The target was a DUF7079 domain-containing protein from Burkholderiales.

Target sequence: MLSEADVAARLPAWCALSELFVDTEFDDAARDRMADALRATGLPVATLDRILRDEVAPVFHANVFAGNWTGWTDDEVRRLVTAHLARQDGAVARLARPLRPLLHRVRMAGFEDDWNAVKARLAVPG

Starting antibody Fv, with VH and VL each numbered sequentially: VH: EVQLVQSGGGLVKPGGSLRLSCAASGITLSDYFMSWVRQAPGKGLEWVSVISTIGNTRYADSVKGRFTISRDNSKNTLYLQMNSLRAEDTAVYYCARIDLLGPISFYLDYWGQGTLVTVSS VL: DIQMTQSPSSLSASVGDRVTITCRASQSLAFGLNWYQQKPGKAPKLLIYAASSLQSGVPSRFSGSGSETEFTLTISSLHPDDFATYYCQQGVRIPRITFGQGTKVEIK

The two are predicted to dock like this:
């Protein structure tokens, strides 16, 4: 379980990354906004990759199938991600662990170009 | 048996309007994402619009601001309102049901018969 | 948007031939690629969903394979009813649905 301080440090990253799964017009302006928000977190790109894979995509990819293309409040993001993380210590999650790479590939299918475009922006000094 | 029966096409002048209808039987439309897909003469398939189960809508850039997808659940009917029509909108318009296999794929499993829209002076 | 490129654009074949059509995506779809058949004057018909799953009522001579960016539709032995245009479609990014440009299969 993440501490309250760890959650606070990650929440801006969770909110920014969740937009990957709701913004169907992910143009250059949207990419710039996400990059700015992620840069402000101070987190390394490798850490942001892991947060997307393990903490954000598992929660928000299902939104594509629900047809909710409007996004989330900060409180909703906090609640949904912390509930997901709490479930990752359970027996069902441990048994499903070998499927994680396949699930990540499926969850990121069709979104990888958008994420790579954002990461490219993060690699350029401010 | 799932059927999607279309109506409402025809010849219209540039700048004109038409409303296409897609009446469903054998399913409840509000349980599914529904889409309009068009095909210009001799050309391939082009996505036009989608409406989700909760009523959210999205449009291809070429029609945004001019076309409106909607559904009337009491009549189990999908509509496409087309305004400010252009010659480039000339096509056969299909309605289609979208279904899914979990997180893996969305696919268009039932299609209407198609409705020709011709936009010409 | 996800670009879908089919190969070949057209082909000529005889009844009984094995026919192979490829679809290449501009980014990974994992398994989220679908195939449709369209005959002149008719609506498209779903053949294969999720790369390899055969839609109900579709003859077993149709099969799909592939993943990620490269997918194949195979007709093991062409029937007269199979002369049509075939389209692939990415099924991972809704609402921005995209189709391949089509492959026309003609009688030789």

All structures and binding outcomes here were computed predictions, not measurements.

## Variant 1: VL R93I

In CDR-L3, VL Arg93 formed a salt bridge with target Asp114, hydrogen-bonded to the Gly110 backbone and lay against Phe111. Isoleucine was predicted to be strongly deleterious, and the starting design remained the parent. The variant could not be placed reliably on the target, probably because a short hydrocarbon cannot replace arginine's polar interactions.

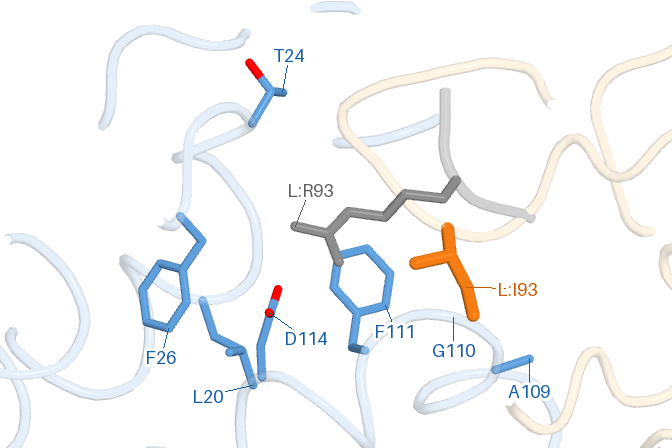
VL R93I overlaid on the parent's pose near target Gly110, Phe111 and Asp114, with the old side chain gray, the new one orange and target residues blue. These views use one predicted model apiece and draw its polar contacts as dashes; the text counts only contacts that most of the models share.

## Variant 2: VH P103T

VH Pro103, in CDR-H3, rested against target Phe65 and Val106. The substitution was predicted to be neutral and was not kept. Threonine touched target His61, Ala62 and Phe65, while VL Arg93 gained a salt bridge to target Asp23, apparently an even trade.

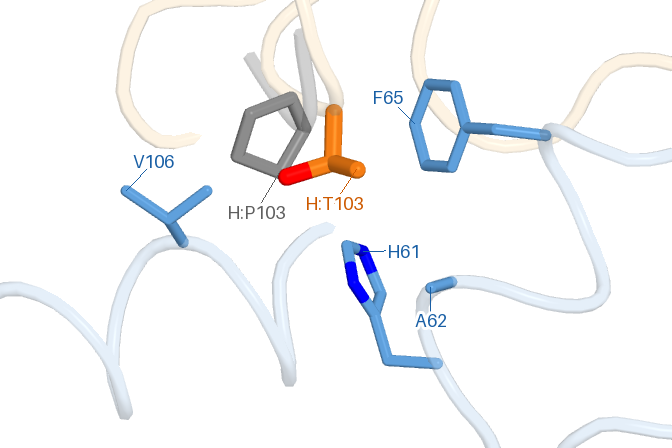
VH P103T beside target His61, Ala62, Phe65 and Val106.

## Variant 3: VH F33M

The ring of VH Phe33, in CDR-H1, contacted target Phe65, Ala66, Gly67 and Trp69. The methionine variant ranked higher and became the parent. Methionine retained only the Trp69 contact, but VL Ile94 now reached target Phe65. A slimmer, flexible side chain may have let the surrounding surfaces settle together.

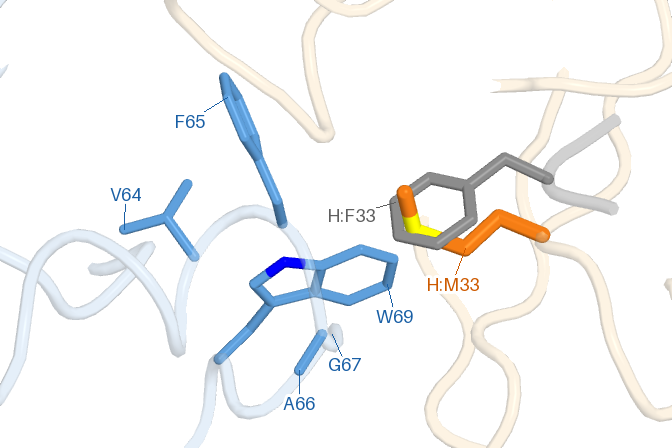
VH F33M with target Phe65, Ala66, Gly67 and Trp69.

## Variant 4: VH S105D/VL V92G

VH Ser105 in CDR-H3 only grazed target Phe65, while VL Val92 in CDR-L3 sat against target Ala109. This pair ranked far lower and was discarded. No dependable binding geometry emerged. A carboxylate near a hydrophobic surface could have been costly, as could glycine's lost packing and added flexibility.

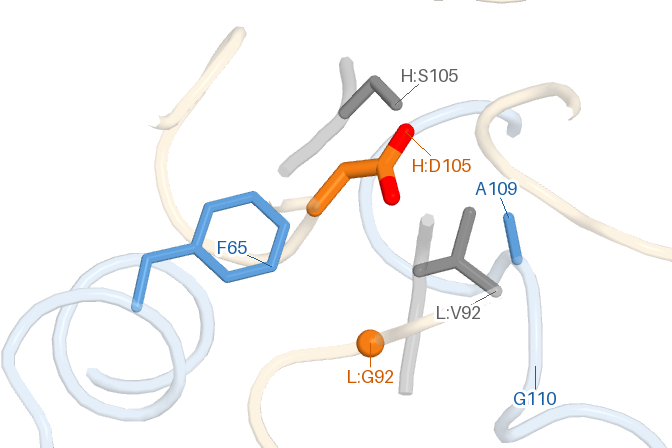
VH S105D/VL V92G overlaid on the parent's pose near target Phe65, Ala109 and Gly110.

## Variant 5: VH R58L/VL L29T

In CDR-H2, VH Arg58 paired with target Asp23 and lay against Trp69, also hydrogen-bonding to its backbone. VL Leu29 in CDR-L1 brushed target Ala109. Predicted to be deleterious, the substitutions were dropped. VH Leu58 still touched both partners but made neither polar interaction, a likelier cause than VL Thr29, whose contact stayed marginal.

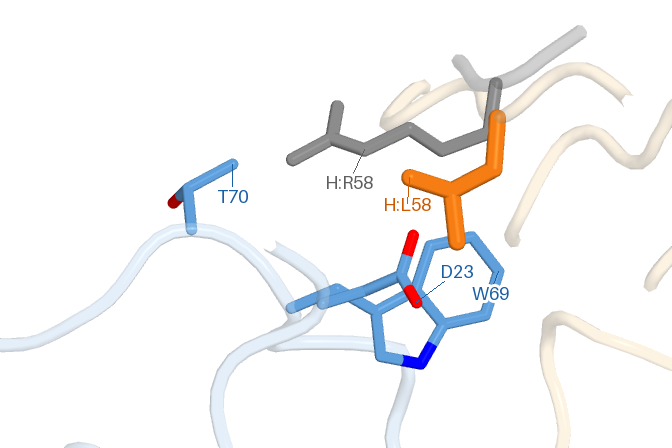
VH R58L beside target Asp23, Trp69 and Thr70.

## Variant 6: VH S52L/VL G91Y

VH Ser52 in CDR-H2 nestled against target Gly67 and Trp69, and VL Gly91 in CDR-L3 scarcely reached target Phe65. The variant ranked far lower, so the parent stood. Its placement on the target was uncertain. Both substitutions added considerable bulk, and either may have crowded the interface.

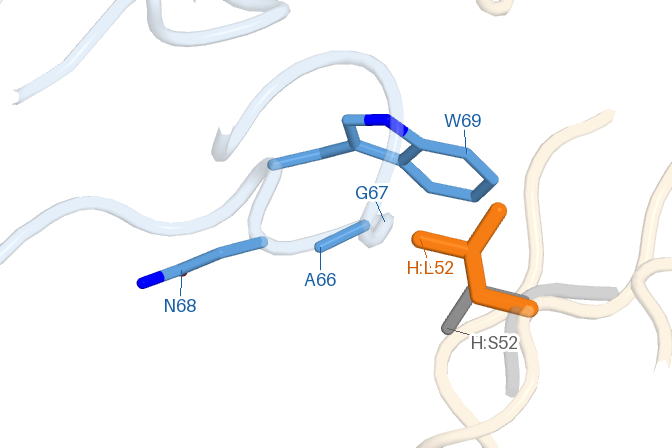
VH S52L overlaid on the parent's pose near target Gly67, Asn68 and Trp69.

## Variant 7: VL I94P/P95L

Within CDR-L3, VL Ile94 touched target Val64, Phe65 and Trp69, and VL Pro95 touched target Asp23 and Trp69. The variant ranked about level with the parent and was not adopted. Both positions lost Trp69, but VL Leu95 reached target Thr24 and made a backbone hydrogen bond to Asp23. That aspartate's salt bridge passed from VH Arg58 to VL Arg93. Gains and losses seemingly cancelled.

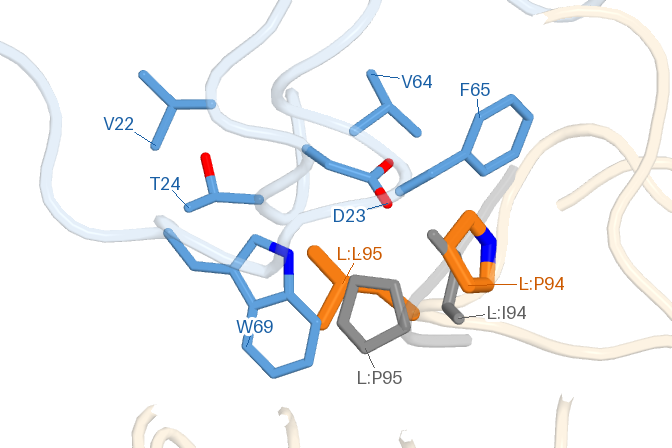
VL I94P/P95L with target Asp23, Thr24, Val64, Phe65 and Trp69.

## Variant 8: VH S105L/VL P95M

The parent still had VH Ser105 skimming target Phe65 and VL Pro95 against target Asp23 and Trp69. Together, these substitutions were predicted to be beneficial, and both were carried forward. VL Met95 spanned target Val22, Thr24, Val64 and Trp69, suggesting that a long nonpolar chain filled this site better. VH Leu105 made little contact itself, but its loop gained contacts with target His61 and Ala62, so either substitution could have contributed. The gain came despite losing the salt bridge from VH Arg58 to target Asp23.

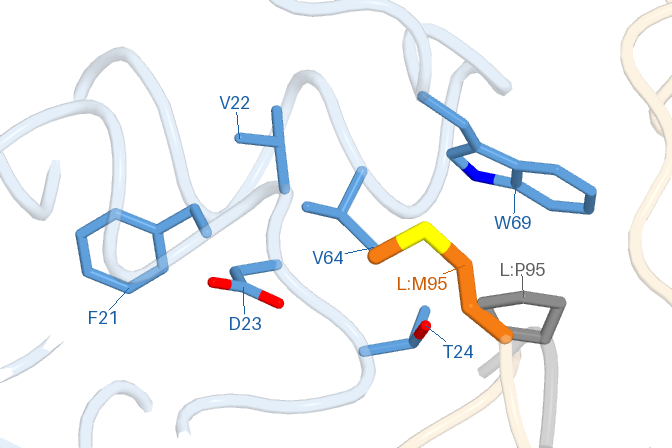
VL P95M among target Val22, Thr24, Val64 and Trp69.

## Variant 9: VH I104E/VL M95R

VH Ile104 in CDR-H3 leaned on target His61 and Val106, while VL Met95 occupied the site just described. The charged pair ranked far lower and was rejected. VH Glu104 formed a salt bridge with target Arg107, and VL Arg95 hydrogen-bonded to the target Phe21 backbone. These bonds probably failed to repay the cost of stripping water from charges in largely nonpolar surroundings.

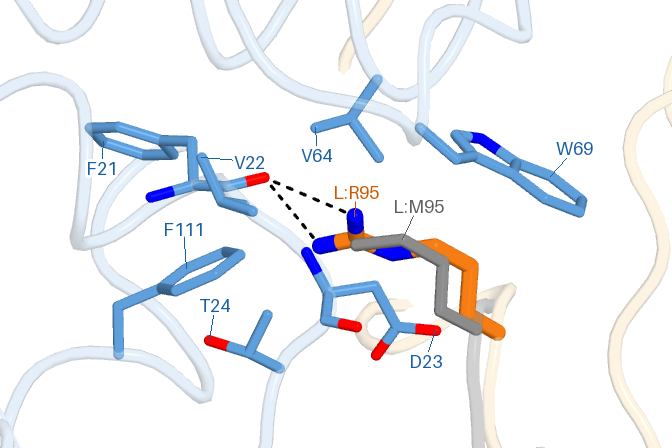
VL M95R among target Phe21, Asp23, Val64 and Trp69.

## Variant 10: VH P103R/F106M

In CDR-H3, VH Pro103 now made a backbone hydrogen bond to target His61 and touched Ala62, while VH Phe106 met target Phe65. The combination was predicted to be deleterious, leaving the parent unchanged. Both new residues made only glancing contacts. Losing the hydrogen bond, the aromatic packing or both plausibly explained the decline.

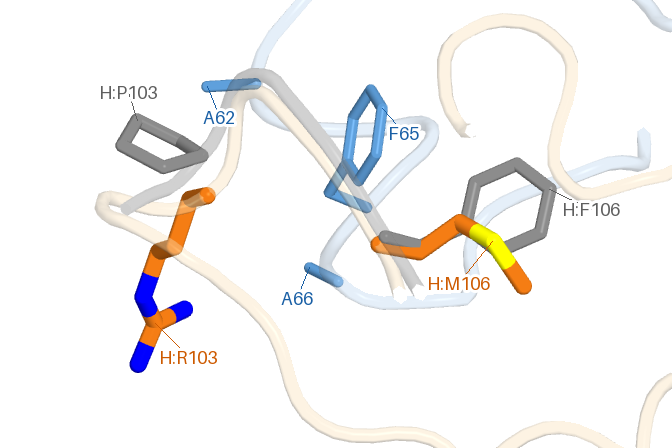
VH P103R/F106M near target Ala62, Phe65 and Ala66.

## Variant 11: VH I54V

VH Ile54 in CDR-H2 covered target Gly67 and Asn68. Shortening it to valine was predicted to be neutral, and isoleucine stayed. Valine touched only Gly67, and new contacts appeared elsewhere, so the Asn68 contact seemed dispensable or easily offset.

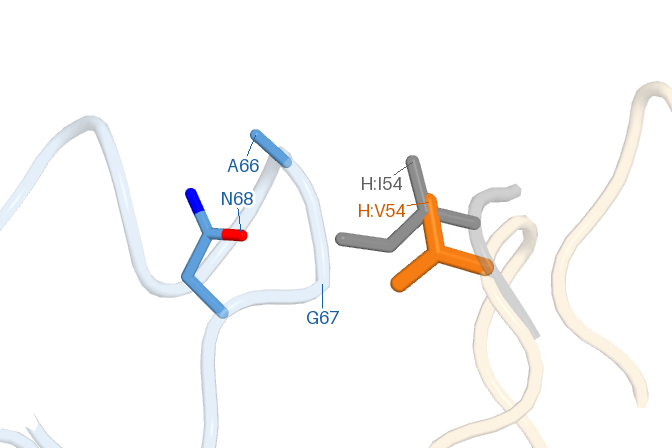
VH I54V beside target Ala66, Gly67 and Asn68.

## Variant 12: VH S52P/T57V

VH Ser52 hydrogen-bonded to the target Gly67 backbone and touched Trp69, which VH Thr57, also in CDR-H2, barely reached. The variant ranked far lower and was set aside. Proline lost the hydrogen bond, and valine made no lasting contact. VH Met33 and Val50 also lost target Trp69, and VH Ile54 lost target Gly67. Proline's rigid ring and missing hydroxyl may have disrupted this whole patch, although its effect was not isolated.

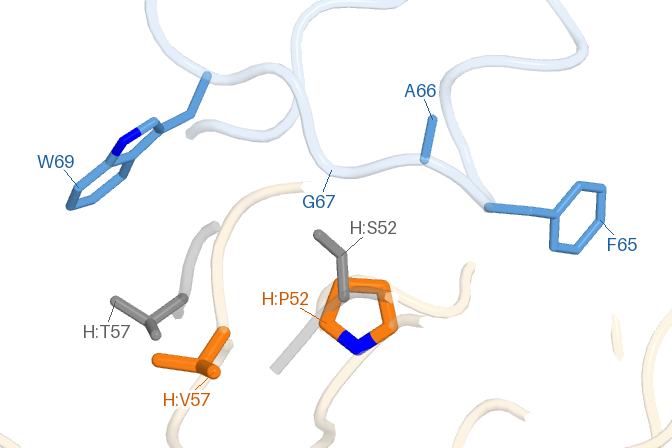
VH S52P/T57V near target Phe65, Ala66, Gly67 and Trp69.

## Variant 13: VH I54K/I104L

VH Ile54 contacted target Gly67 and Asn68, and VH Ile104 contacted target His61 and Val106. This variant ranked higher and replaced the parent. VH Lys54 kept only Gly67 and formed no salt bridge, while neighbouring VH Thr53 gained a hydrogen bond to the target Ala66 backbone. VH Leu104 settled against target Leu103 and Val106. A better fit to that hydrophobic helix surface, the new hydrogen bond or both could have been responsible.

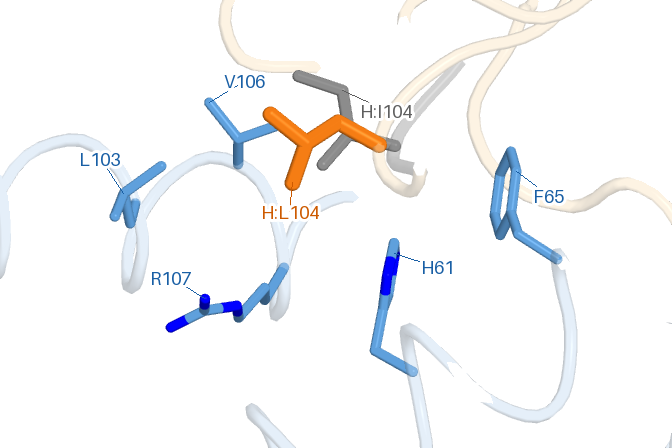
VH I104L with target His61, Leu103 and Val106.

## Variant 14: VL A30G

VL Ala30 in CDR-L1 was tucked against target Arg105 and Val106. Removing its methyl group was predicted to be deleterious, so alanine was retained. Glycine merely brushed target Ala109. Even this small side chain apparently supplied useful packing, and it may also have steadied the loop.

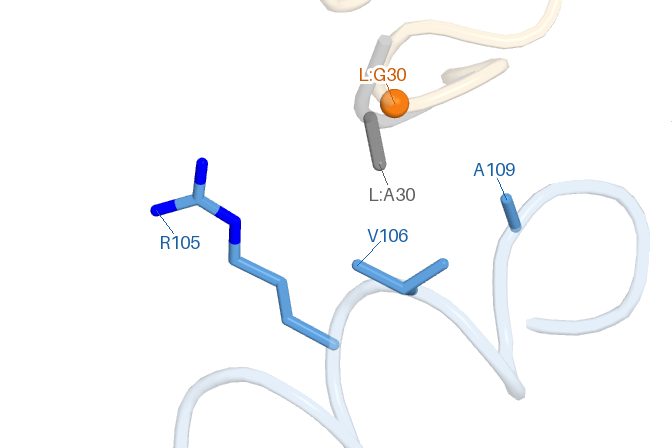
VL A30G near target Arg105, Val106 and Ala109.

## Variant 15: VH R58L/L100I

VH Arg58 lay along target Trp69 and hydrogen-bonded to its backbone, while VH Leu100 in CDR-H3 touched target Phe65. The pair ranked far lower and was not kept. Both replacements still touched their partners, but arginine's hydrogen bond vanished, as did those from VH Ser52 and Thr53 to target Gly67 and Ala66. Together with variant 5, this suggested that arginine anchored CDR-H2, though a cost from VH L100I could not be excluded.

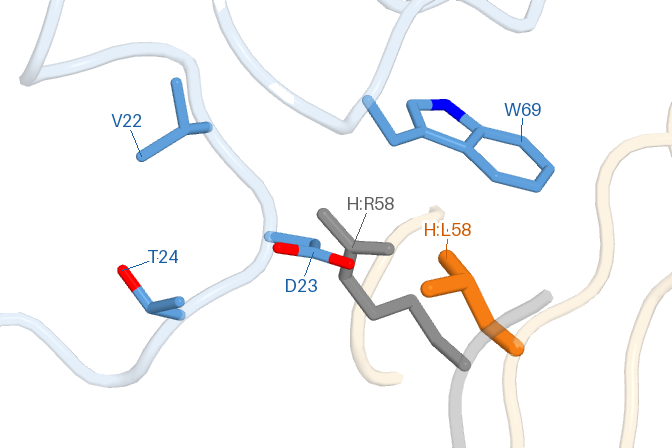
VH R58L near target Val22, Asp23, Thr24 and Trp69.

## The final design and what the predictions favored

The best design was variant 13, carrying VH F33M/I54K/I104L/S105L and VL P95M. It ranked far higher than the start, with a confidently predicted interface.

Final sequence: VH: EVQLVQSGGGLVKPGGSLRLSCAASGITLSDYMMSWVRQAPGKGLEWVSVISTKGNTRYADSVKGRFTISRDNSKNTLYLQMNSLRAEDTAVYYCARIDLLGPLLFYLDYWGQGTLVTVSS VL: DIQMTQSPSSLSASVGDRVTITCRASQSLAFGLNWYQQKPGKAPKLLIYAASSLQSGVPSRFSGSGSETEFTLTISSLHPDDFATYYCQQGVRIMRITFGQGTKVEIK

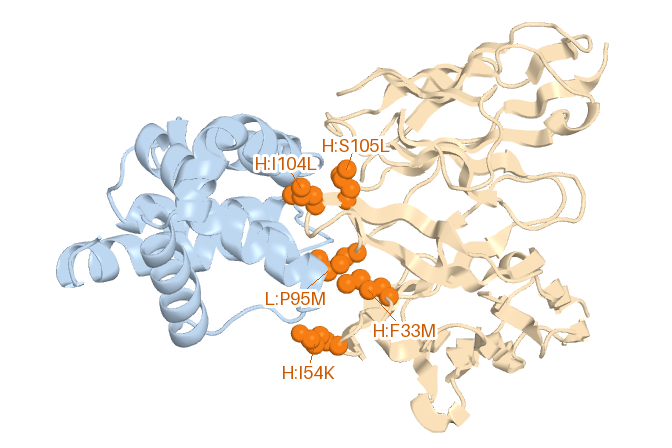
The final complex, with the target pale blue, the binder pale orange and side chains that differ from the start as orange spheres.

The predictions favored hydrophobic packing framed by polar anchors. Around target Val64, Phe65 and Trp69, the preferred design used flexible methionines at VH 33 and VL 95, alongside VH Leu100 and Phe106. Around target Val106, it used leucines at VH 104 and 105 and the small VL Ala30. Of the retained substitutions, only VH F33M was tested alone.

The favored anchors were the small VH Ser52, bonded with VH Asn56 to the target Gly67 backbone, VH Arg58 at the target Trp69 backbone, and VL Arg93 paired with target Asp114. VH 54 appeared more tolerant of change.

The predictions argued against replacing either arginine with a hydrocarbon or trimming VL Ala30 to glycine. Less certainly, since these came in pairs, they disfavored bulk or proline at VH 52, bulk at VL 91, glycine at VL 92, and charges at VH 103 to 105 or VL 95, even when a new salt bridge formed.